# Mutating a nanobody against a CBM2 domain-containing protein

The target was a CBM2 domain-containing protein, possibly just one domain of it: MARRLRGHRHRHHPRPLDSWRVGFTFPDGQRVTHMWDATYGQDGTRVTATAADYNKSVAAGGKLAFGFLGSWDGTNHPPSGLTLNGRACAPV

The starting nanobody, numbered sequentially like the target, was: DVQLQASGGGSVQAGGSLRLSCVASQNITSFRNMGWYRQVPGSQRERVALIVEDLPLYAGSVEGRFTISRDNAKNSIYLQMNNLKPEDSAVYYCRAQGDDSYWGQGTQVTVSS

Folding the sequences together gives this model.
């Protein structure tokens, strides 16, 4: 029986962005089922969250954020391998 | 293709209430997410309230004051806004999100102090 997980990602970015895509890796076969404030894609363990049309422009020092629901079975370790626009970034 | 018609905006004094309605042109059970966003001129749209499956989610600034609901038989979602504050003034947009995403045209809410 699959269980629900809930995640939220946010980050203040020092330089302006015209668009953003956040990537992360689920280690335990977790799957995204719903996402808001971004459009998700998932290829195996790798999830992407692409900015929506209304929040893609981020001013210097501005905030980007999105949330999601997912499913898991067995173990549910936190995601890893966080990227922003293809660049590795610190875990929050 | 999908039309969303928002209504129920208006002018009200602080502390007052308004109820927004959004009627879809087709069956709303096909959308994964439905909800309300708002926009003040010069800013980006922000999420106010969202129904994900049957789970309501609220922005922190409106939690406890606003209630989102859905009536599948009427192809409608609603936003009950109580204890309104001047900072709630904005154009409110409904959104339906499934494989594709759709926006309503918006309804103005103006809260005077």
């Amino acid at each position: 029986m699959a269980r629900r997980l809930r995640g939220h990602r946010h980050r203040h970015h020092p330089r302006p962005l015209d668009s953003w895509r956040v990537g992360f890796t689920f280690p335990d076969g977790q799957r995204v089922t719903h996402m808001w404030d971004a459009t998700y894609g998932q290829d195996g363990t790798r999830v992407t969250a692409t900015a929506a049309d209304y929040n893609k422009s981020v001013a210097a020092g501005g905030k980007l954020a999105f949330g999601f629901l997912g499913s898991w079975d067995g173990t549910n370790h936190p995601p890893s391998g966080l990227t922003l626009n293809g660049r590795a970034c610190a875990p929050v | 293709d999908v039309q969303l018609q928002a209504s129920g905006g208006g002018s009200v004094q602080a502390g007052g209430s308004l109820r927004l309605s959004c009627v879809a042109s087709q069956n709303i059970t096909s959308f994964r997410n439905m909800g309300w966003y708002r926009q003040v001129p010069g800013s980006q749209r922000e999420r106010v309230a969202l129904i994900v499956e049957d789970l309501p989610l609220y922005a922190g600034s409106v939690e406890g004051r606003f209630t989102i609901s859905r009536d599948n038989a009427k192809n409608s979602i609603y936003l009950q806004m109580n204890n309104l504050k001047p900072e709630d003034s904005a154009v409110y947009y409904c959104r339906a999100q499934g494989d594709d995403s759709y926006w309503g045209q918006g309804t103005q809410v103006t809260v005077s102090s």

Nothing here was measured experimentally; all structures and effects on binding are computational predictions.

## L50→Y

In silico, L50→Y lowered affinity for the target relative to the starting design, which served as the reference. The binder's L50, in CDR2, had rested against W36 on a target strand, a natural pairing of an aliphatic side chain with an indole ring. With tyrosine there, the model could not place the binder reliably. The longer, more rigid side chain may not have fitted the space beside the tryptophan. Leucine stayed.

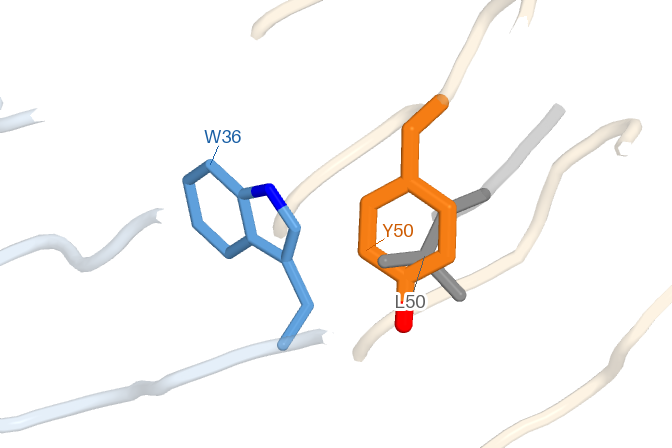
L50→Y beside target W36, with the old side chain in gray, the new one in orange and target residues in blue. Throughout, dashed lines are the polar contacts of just the one model drawn; the text follows the consensus of the predictions, so the two can differ.

## L57→A + Q97→Y

L57→A + Q97→Y was predicted to render the binder less potent at binding the target than the reference. The binder's L57, in CDR2, had also leaned on target W36, while its Q97, in CDR3, only grazed target M35. Alanine removed most of one hydrophobic side chain, and tyrosine added bulk at the edge of the interface. The mutant's binding mode was uncertain, and neither mutation could be blamed individually. Both were dropped.

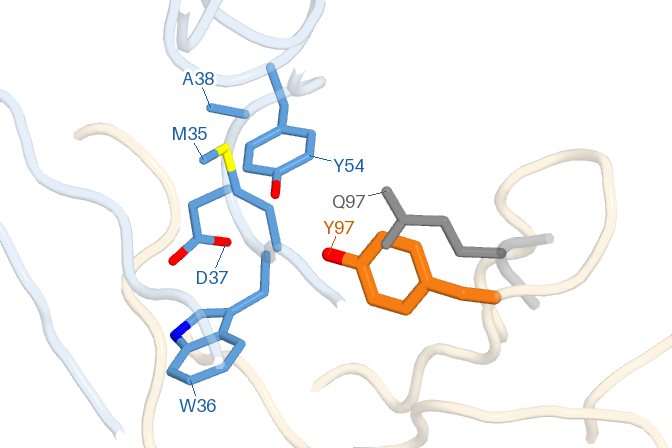
Q97→Y with target M35, W36, D37, A38 and Y54.

## L57→T

Grafting L57→T onto the reference improved its predicted grip on the target. This CDR2 position lost its contact with target W36, and the smaller, more polar threonine found no consistent partner in this model.

The rest of the interface shifted. The binder's R32 gained a hydrogen bond to the backbone of target T33. Its N33 exchanged a hydrogen bond to the target's M35 backbone for one to H34, and its Y37 switched hydrogen-bonding partners from target Y54 to D37. Binder V52 lost contact with target H34. The benefit may therefore have been indirect, with a smaller residue letting the binder settle differently. This mutant became the reference.

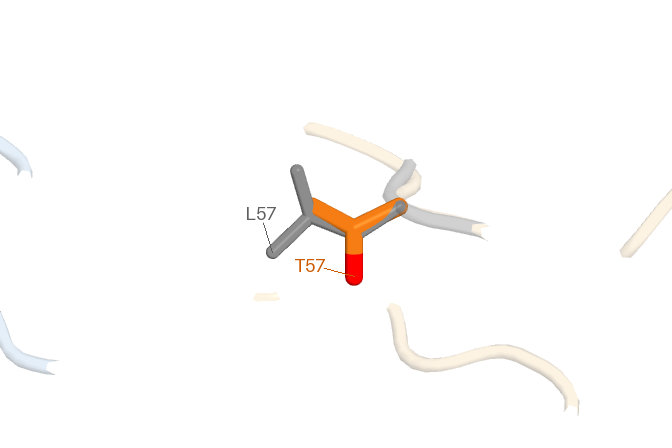
L57→T, with the old binder laid onto the new pose and no target residue near enough to draw.

## V52→L + L55→P

With V52→L + L55→P, computed affinity fell sharply from that of the reference. Both positions lie in CDR2. The binder's V52 had sat against target W36 and L69 while its backbone hydrogen-bonded to target R6, and the binder's L55 had lain against that same arginine.

The mutant could not be positioned with any certainty. Leucine needs more room than valine, and proline restricts the backbone and removes an amide hydrogen, so either could have disturbed the loop. The pair was discarded.

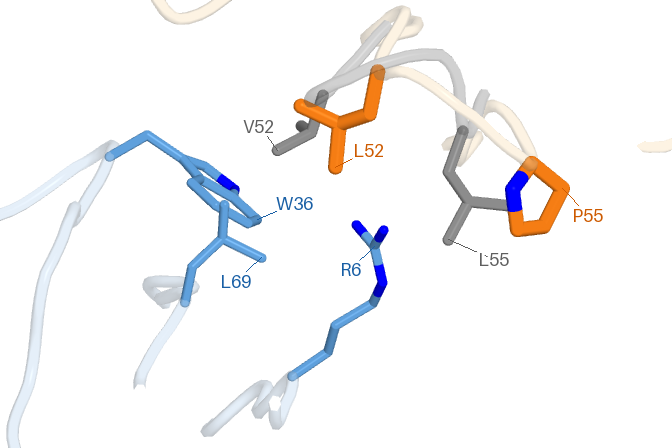
V52→L + L55→P laid onto the earlier design's pose, with target R6, W36 and L69.

## E53→T

By the model's reckoning, the E53→T mutant was a much weaker binder than the reference. The binder's E53, in CDR2, had formed a salt bridge with target R4 and touched target L69. No dependable pose emerged with threonine, which is uncharged, shorter and branched close to the backbone. The loss might have reflected charge, reach or loop shape, and this mutant could not distinguish them. Glutamate was kept.

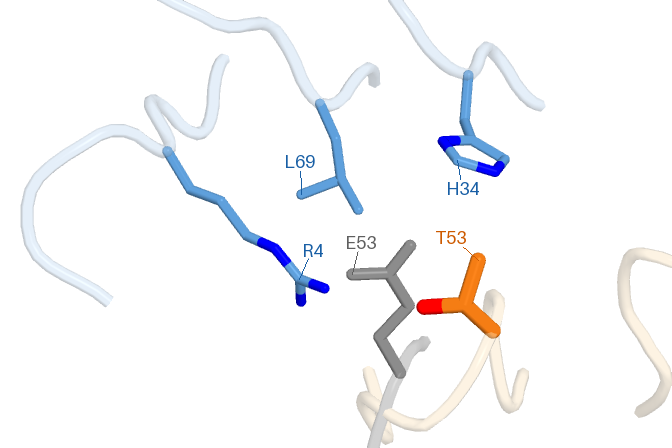
E53→T with target R4, H34 and L69.

## R32→D + P56→L

In silico, R32→D + P56→L left affinity about where it was. The binder's R32, in CDR1, had hydrogen-bonded to the backbone of target T33 and lain along target H34, whereas the short aspartate only brushed the histidine. Binder position 56, in CDR2, had no lasting target contact as either proline or leucine.

Elsewhere, the binder gained hydrogen bonds from Y37 to target Y54 and from E53 to target H34, which its V52 also touched again. It lost those from N33 to target H34 and from R95 to target Y54, along with E53's contact with target L69. Gains and losses may have cancelled, and the reference was unchanged.

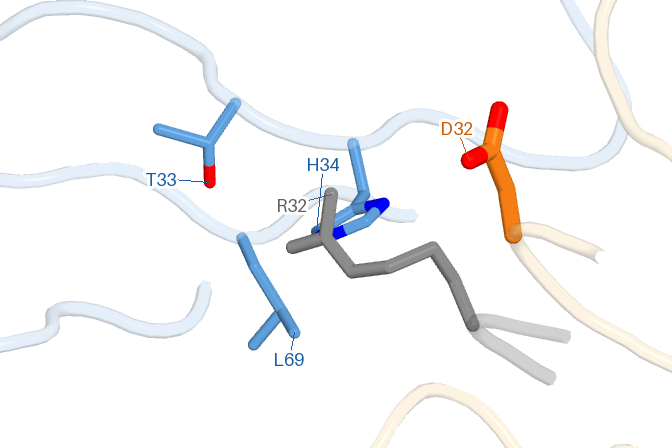
R32→D with target T33, H34 and L69.

## R32→D + D54→E

R32→D + D54→E was expected to make the binder less potent than the reference. Aspartate at binder position 32 again gave up the hydrogen bond to target T33 and nearly all contact with target H34. At binder position 54, in CDR2, neither acid engaged the target consistently.

The surrounding changes resembled those in the previous mutant, except that the binder's R95 kept its hydrogen bond to target Y54 while its framework Q44 lost contact with that ring. These contacts did not clearly explain the different outcomes. Neither mutation was retained.

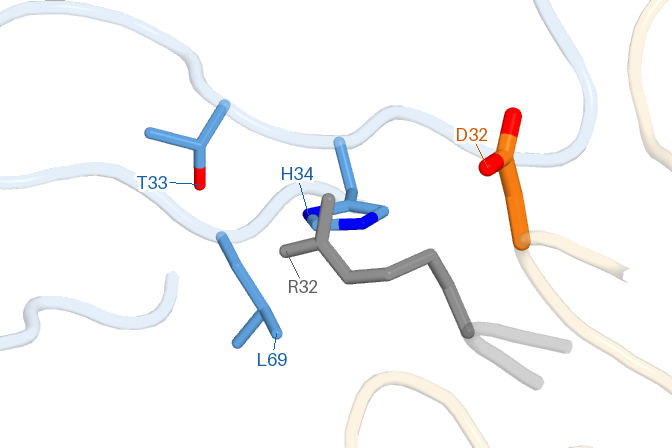
R32→D, from the mutant also carrying D54→E, with target T33, H34 and L69.

## N33→Y + L55→Y

Adding N33→Y + L55→Y to the reference tightened its modelled grip on the target. In the binder's CDR1, N33 had hydrogen-bonded to target H34, and the tyrosine instead settled against target W36. In CDR2, L55 had touched only target R6, whereas Y55 spanned R6, W36 and L69.

Tyrosine plausibly suited this surface because its broad ring can cover hydrophobic side chains and lie against an arginine. The binder also regained the hydrogen bond from Y37 to target Y54 and the contact between V52 and target H34, although its E53 left target L69 and its Q97 left target H34. The credit belonged to the pair, and both tyrosines entered the reference.

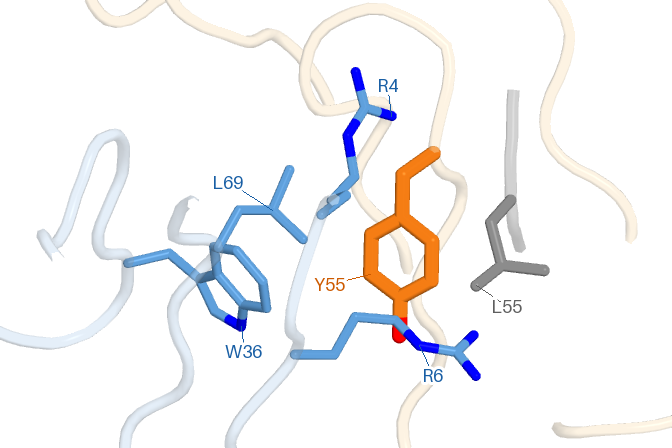
L55→Y with target R4, R6, W36 and L69.

## D54→E

Following D54→E, predicted affinity decreased. In the new reference, the binder's D54 formed a salt bridge with target R4, and the glutamate did not hold on to any target residue. The charge was the same, so the extra methylene probably placed the carboxylate less well in this version of CDR2. Aspartate remained.

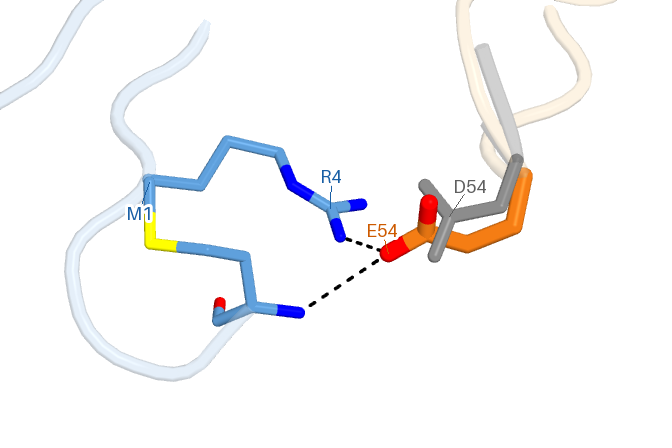
D54→E with target M1 and R4.

## P56→L

The model judged the P56→L mutant a stronger binder than the reference. Neither side chain at this CDR2 position made a persistent contact with the target, so contacts did not explain the gain. Removing proline may have freed the backbone next to the binder's Y55. The mutation had earlier been part of a neutral pair with R32→D, on a different background. It was now carried forward into the reference.

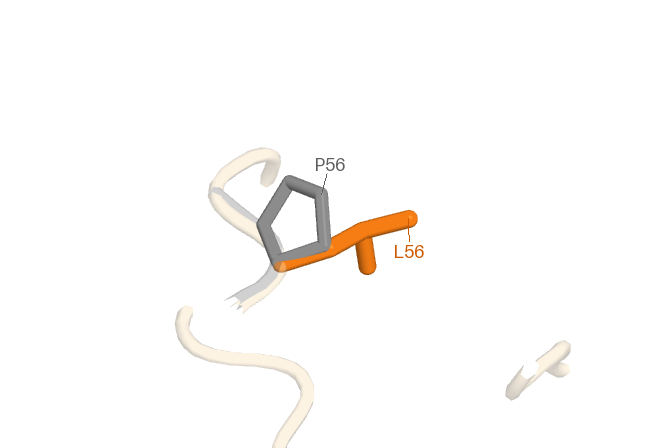
P56→L, with no target residue near enough to draw.

## R32→D

In silico, R32→D on its own lowered affinity greatly. As before, the binder lost its hydrogen bond to the backbone of target T33 and kept only a glancing contact with target H34. Arginine has a long stem and can donate hydrogen bonds to a backbone carbonyl, and aspartate offers neither feature. Isolating the mutation suggested that its partner or background had masked this cost in the neutral pairing with P56→L. Arginine stayed.

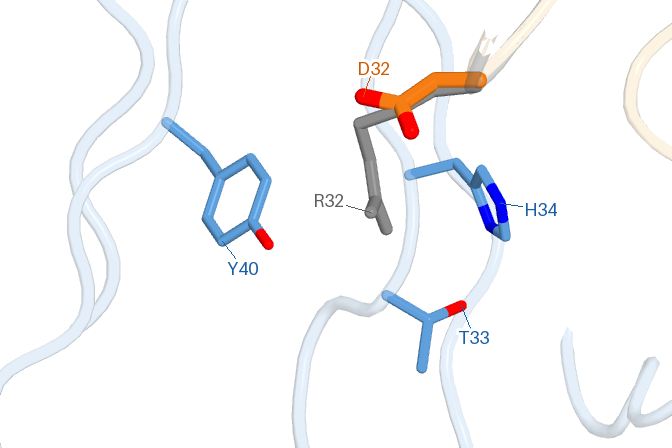
R32→D with target T33, H34 and Y40.

## Y33→V

Y33→V was predicted to leave the binder far less potent than the reference. The binder's Y33 both covered target W36 and hydrogen-bonded to the backbone of target M35. Valine maintained no contact, presumably because it was too short and had no polar tip. Hydrophobicity alone appeared insufficient at this CDR1 position, and tyrosine was retained.

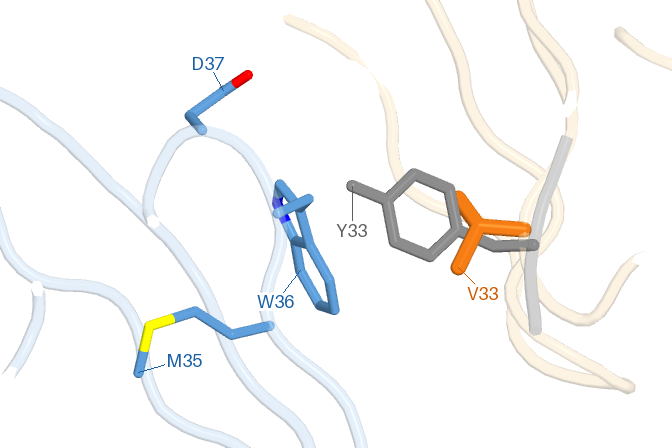
Y33→V with target M35, W36 and D37.

## E53→L + D54→E

Introducing E53→L + D54→E left the binder's computed grip essentially unchanged. The binder's E53 had by now been resting on target H34 without a salt bridge, and leucine kept that contact while also reaching target R4. Next door, the binder's E54 preserved the salt bridge to target R4 that it had failed to make as a single mutation.

A charge at binder position 53 thus seemed dispensable here, and the earlier loss with threonine may have owed more to length or branching, although the backgrounds differed. Glutamate at position 54 appeared to depend on its neighbour. The reference stood.

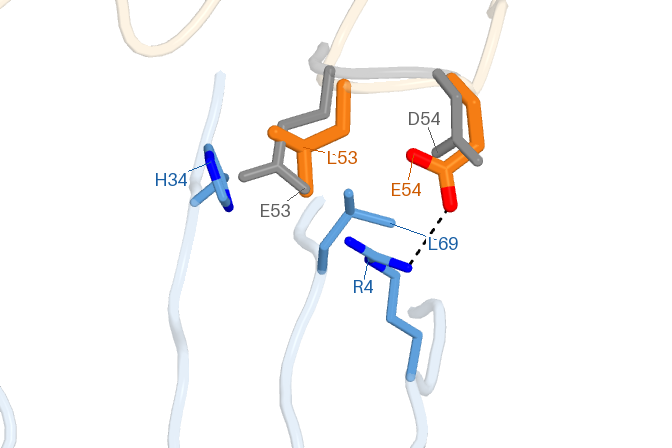
E53→L + D54→E with target R4, H34 and L69.

## L50→W

Modelled affinity dropped steeply after L50→W. The binder's L50 had still been lying against target W36, and with tryptophan in its place the complex could not be modelled reliably. Together with the tyrosine result, this suggested a space that accommodated leucine but not a large ring. The mutation was rejected.

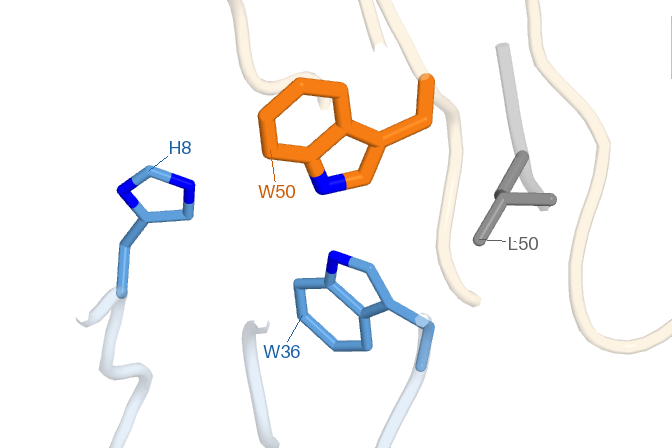
L50→W with target H8 and W36.

## V52→L

By the model's estimate, the V52→L mutant bound far more weakly than the reference. Leucine touched the same target residues as valine, H34, W36 and L69, and the only contact lost was between the binder's E53 and target H34. That small change hardly accounted for so large a drop. A snug site may have been strained by the extra carbon and different branching, which would also fit the result with V52→L + L55→P. Valine was kept.

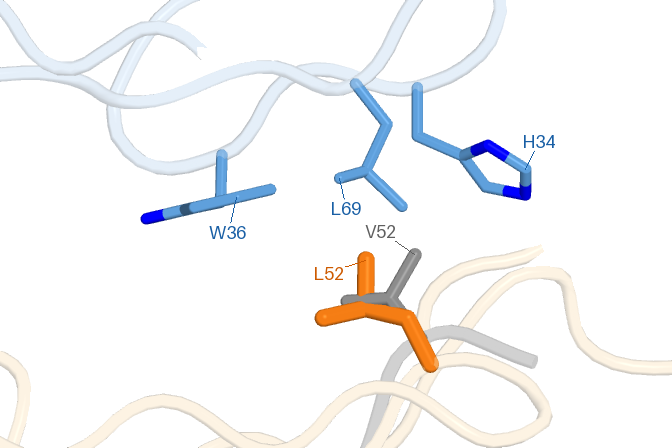
V52→L with target H34, W36 and L69.

## R32→D + D54→G

In silico, R32→D + D54→G reduced affinity relative to the reference. The binder's D32 once more lacked the hydrogen bond to target T33 and scarcely reached target H34, while its G54 had no side chain to pair with target R4. The predicted loss was nevertheless milder than with R32→D alone, which the contacts did not explain. Neither mutation was adopted.

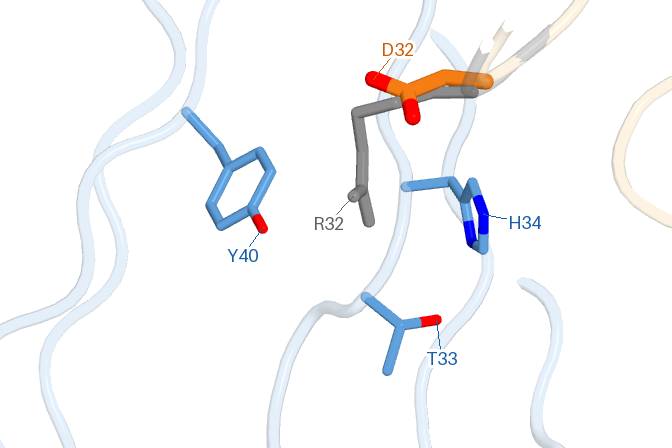
R32→D, from the mutant also carrying D54→G, with target T33, H34 and Y40.

## The final design and what this target favored

The best design carried N33→Y + L55→Y + P56→L + L57→T. It had a confidently modelled interface and was predicted to bind far better than the starting nanobody.

Its sequence was: DVQLQASGGGSVQAGGSLRLSCVASQNITSFRYMGWYRQVPGSQRERVALIVEDYLTYAGSVEGRFTISRDNAKNSIYLQMNNLKPEDSAVYYCRAQGDDSYWGQGTQVTVSS

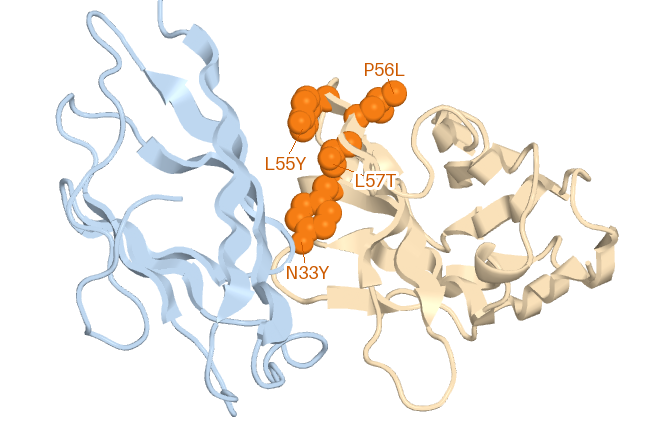
The whole final complex, with the target in pale blue, the binder in pale orange and side chains that differ from the start as orange spheres.

The predictions favored a binder that surrounded target W36 with side chains of the right size. Tyrosines suited binder positions 33 and 55, the first also bonding to the target's M35 backbone and the second extending over target R6 and L69. Leucine at binder position 50 and valine at 52 were preferred to anything larger that was tried. Threonine suited binder position 57 and touched target W36 in the final model, while leucine was preferred to proline at 56 without any direct contact.

Around this core, the predictions favored arginine at binder position 32, facing target T33 and H34, and an acid at 54 able to reach target R4, most reliably aspartate. Binder position 53 accepted glutamate, or leucine when paired with E54.

The rest of the modelled interface lay on target loops. The binder's Y37, Q44, R45, R95 and W103 gathered around target Y54, with Q44 also reaching target N55 and S57, and its Y37 and R47 engaged target D37. These binder positions were never mutated, so their preferences remained untested.

The changes the predictions argued against were large rings at binder position 50, leucine at 52, threonine at 53, valine at 33, aspartate at 32, and glutamate at 54 on its own.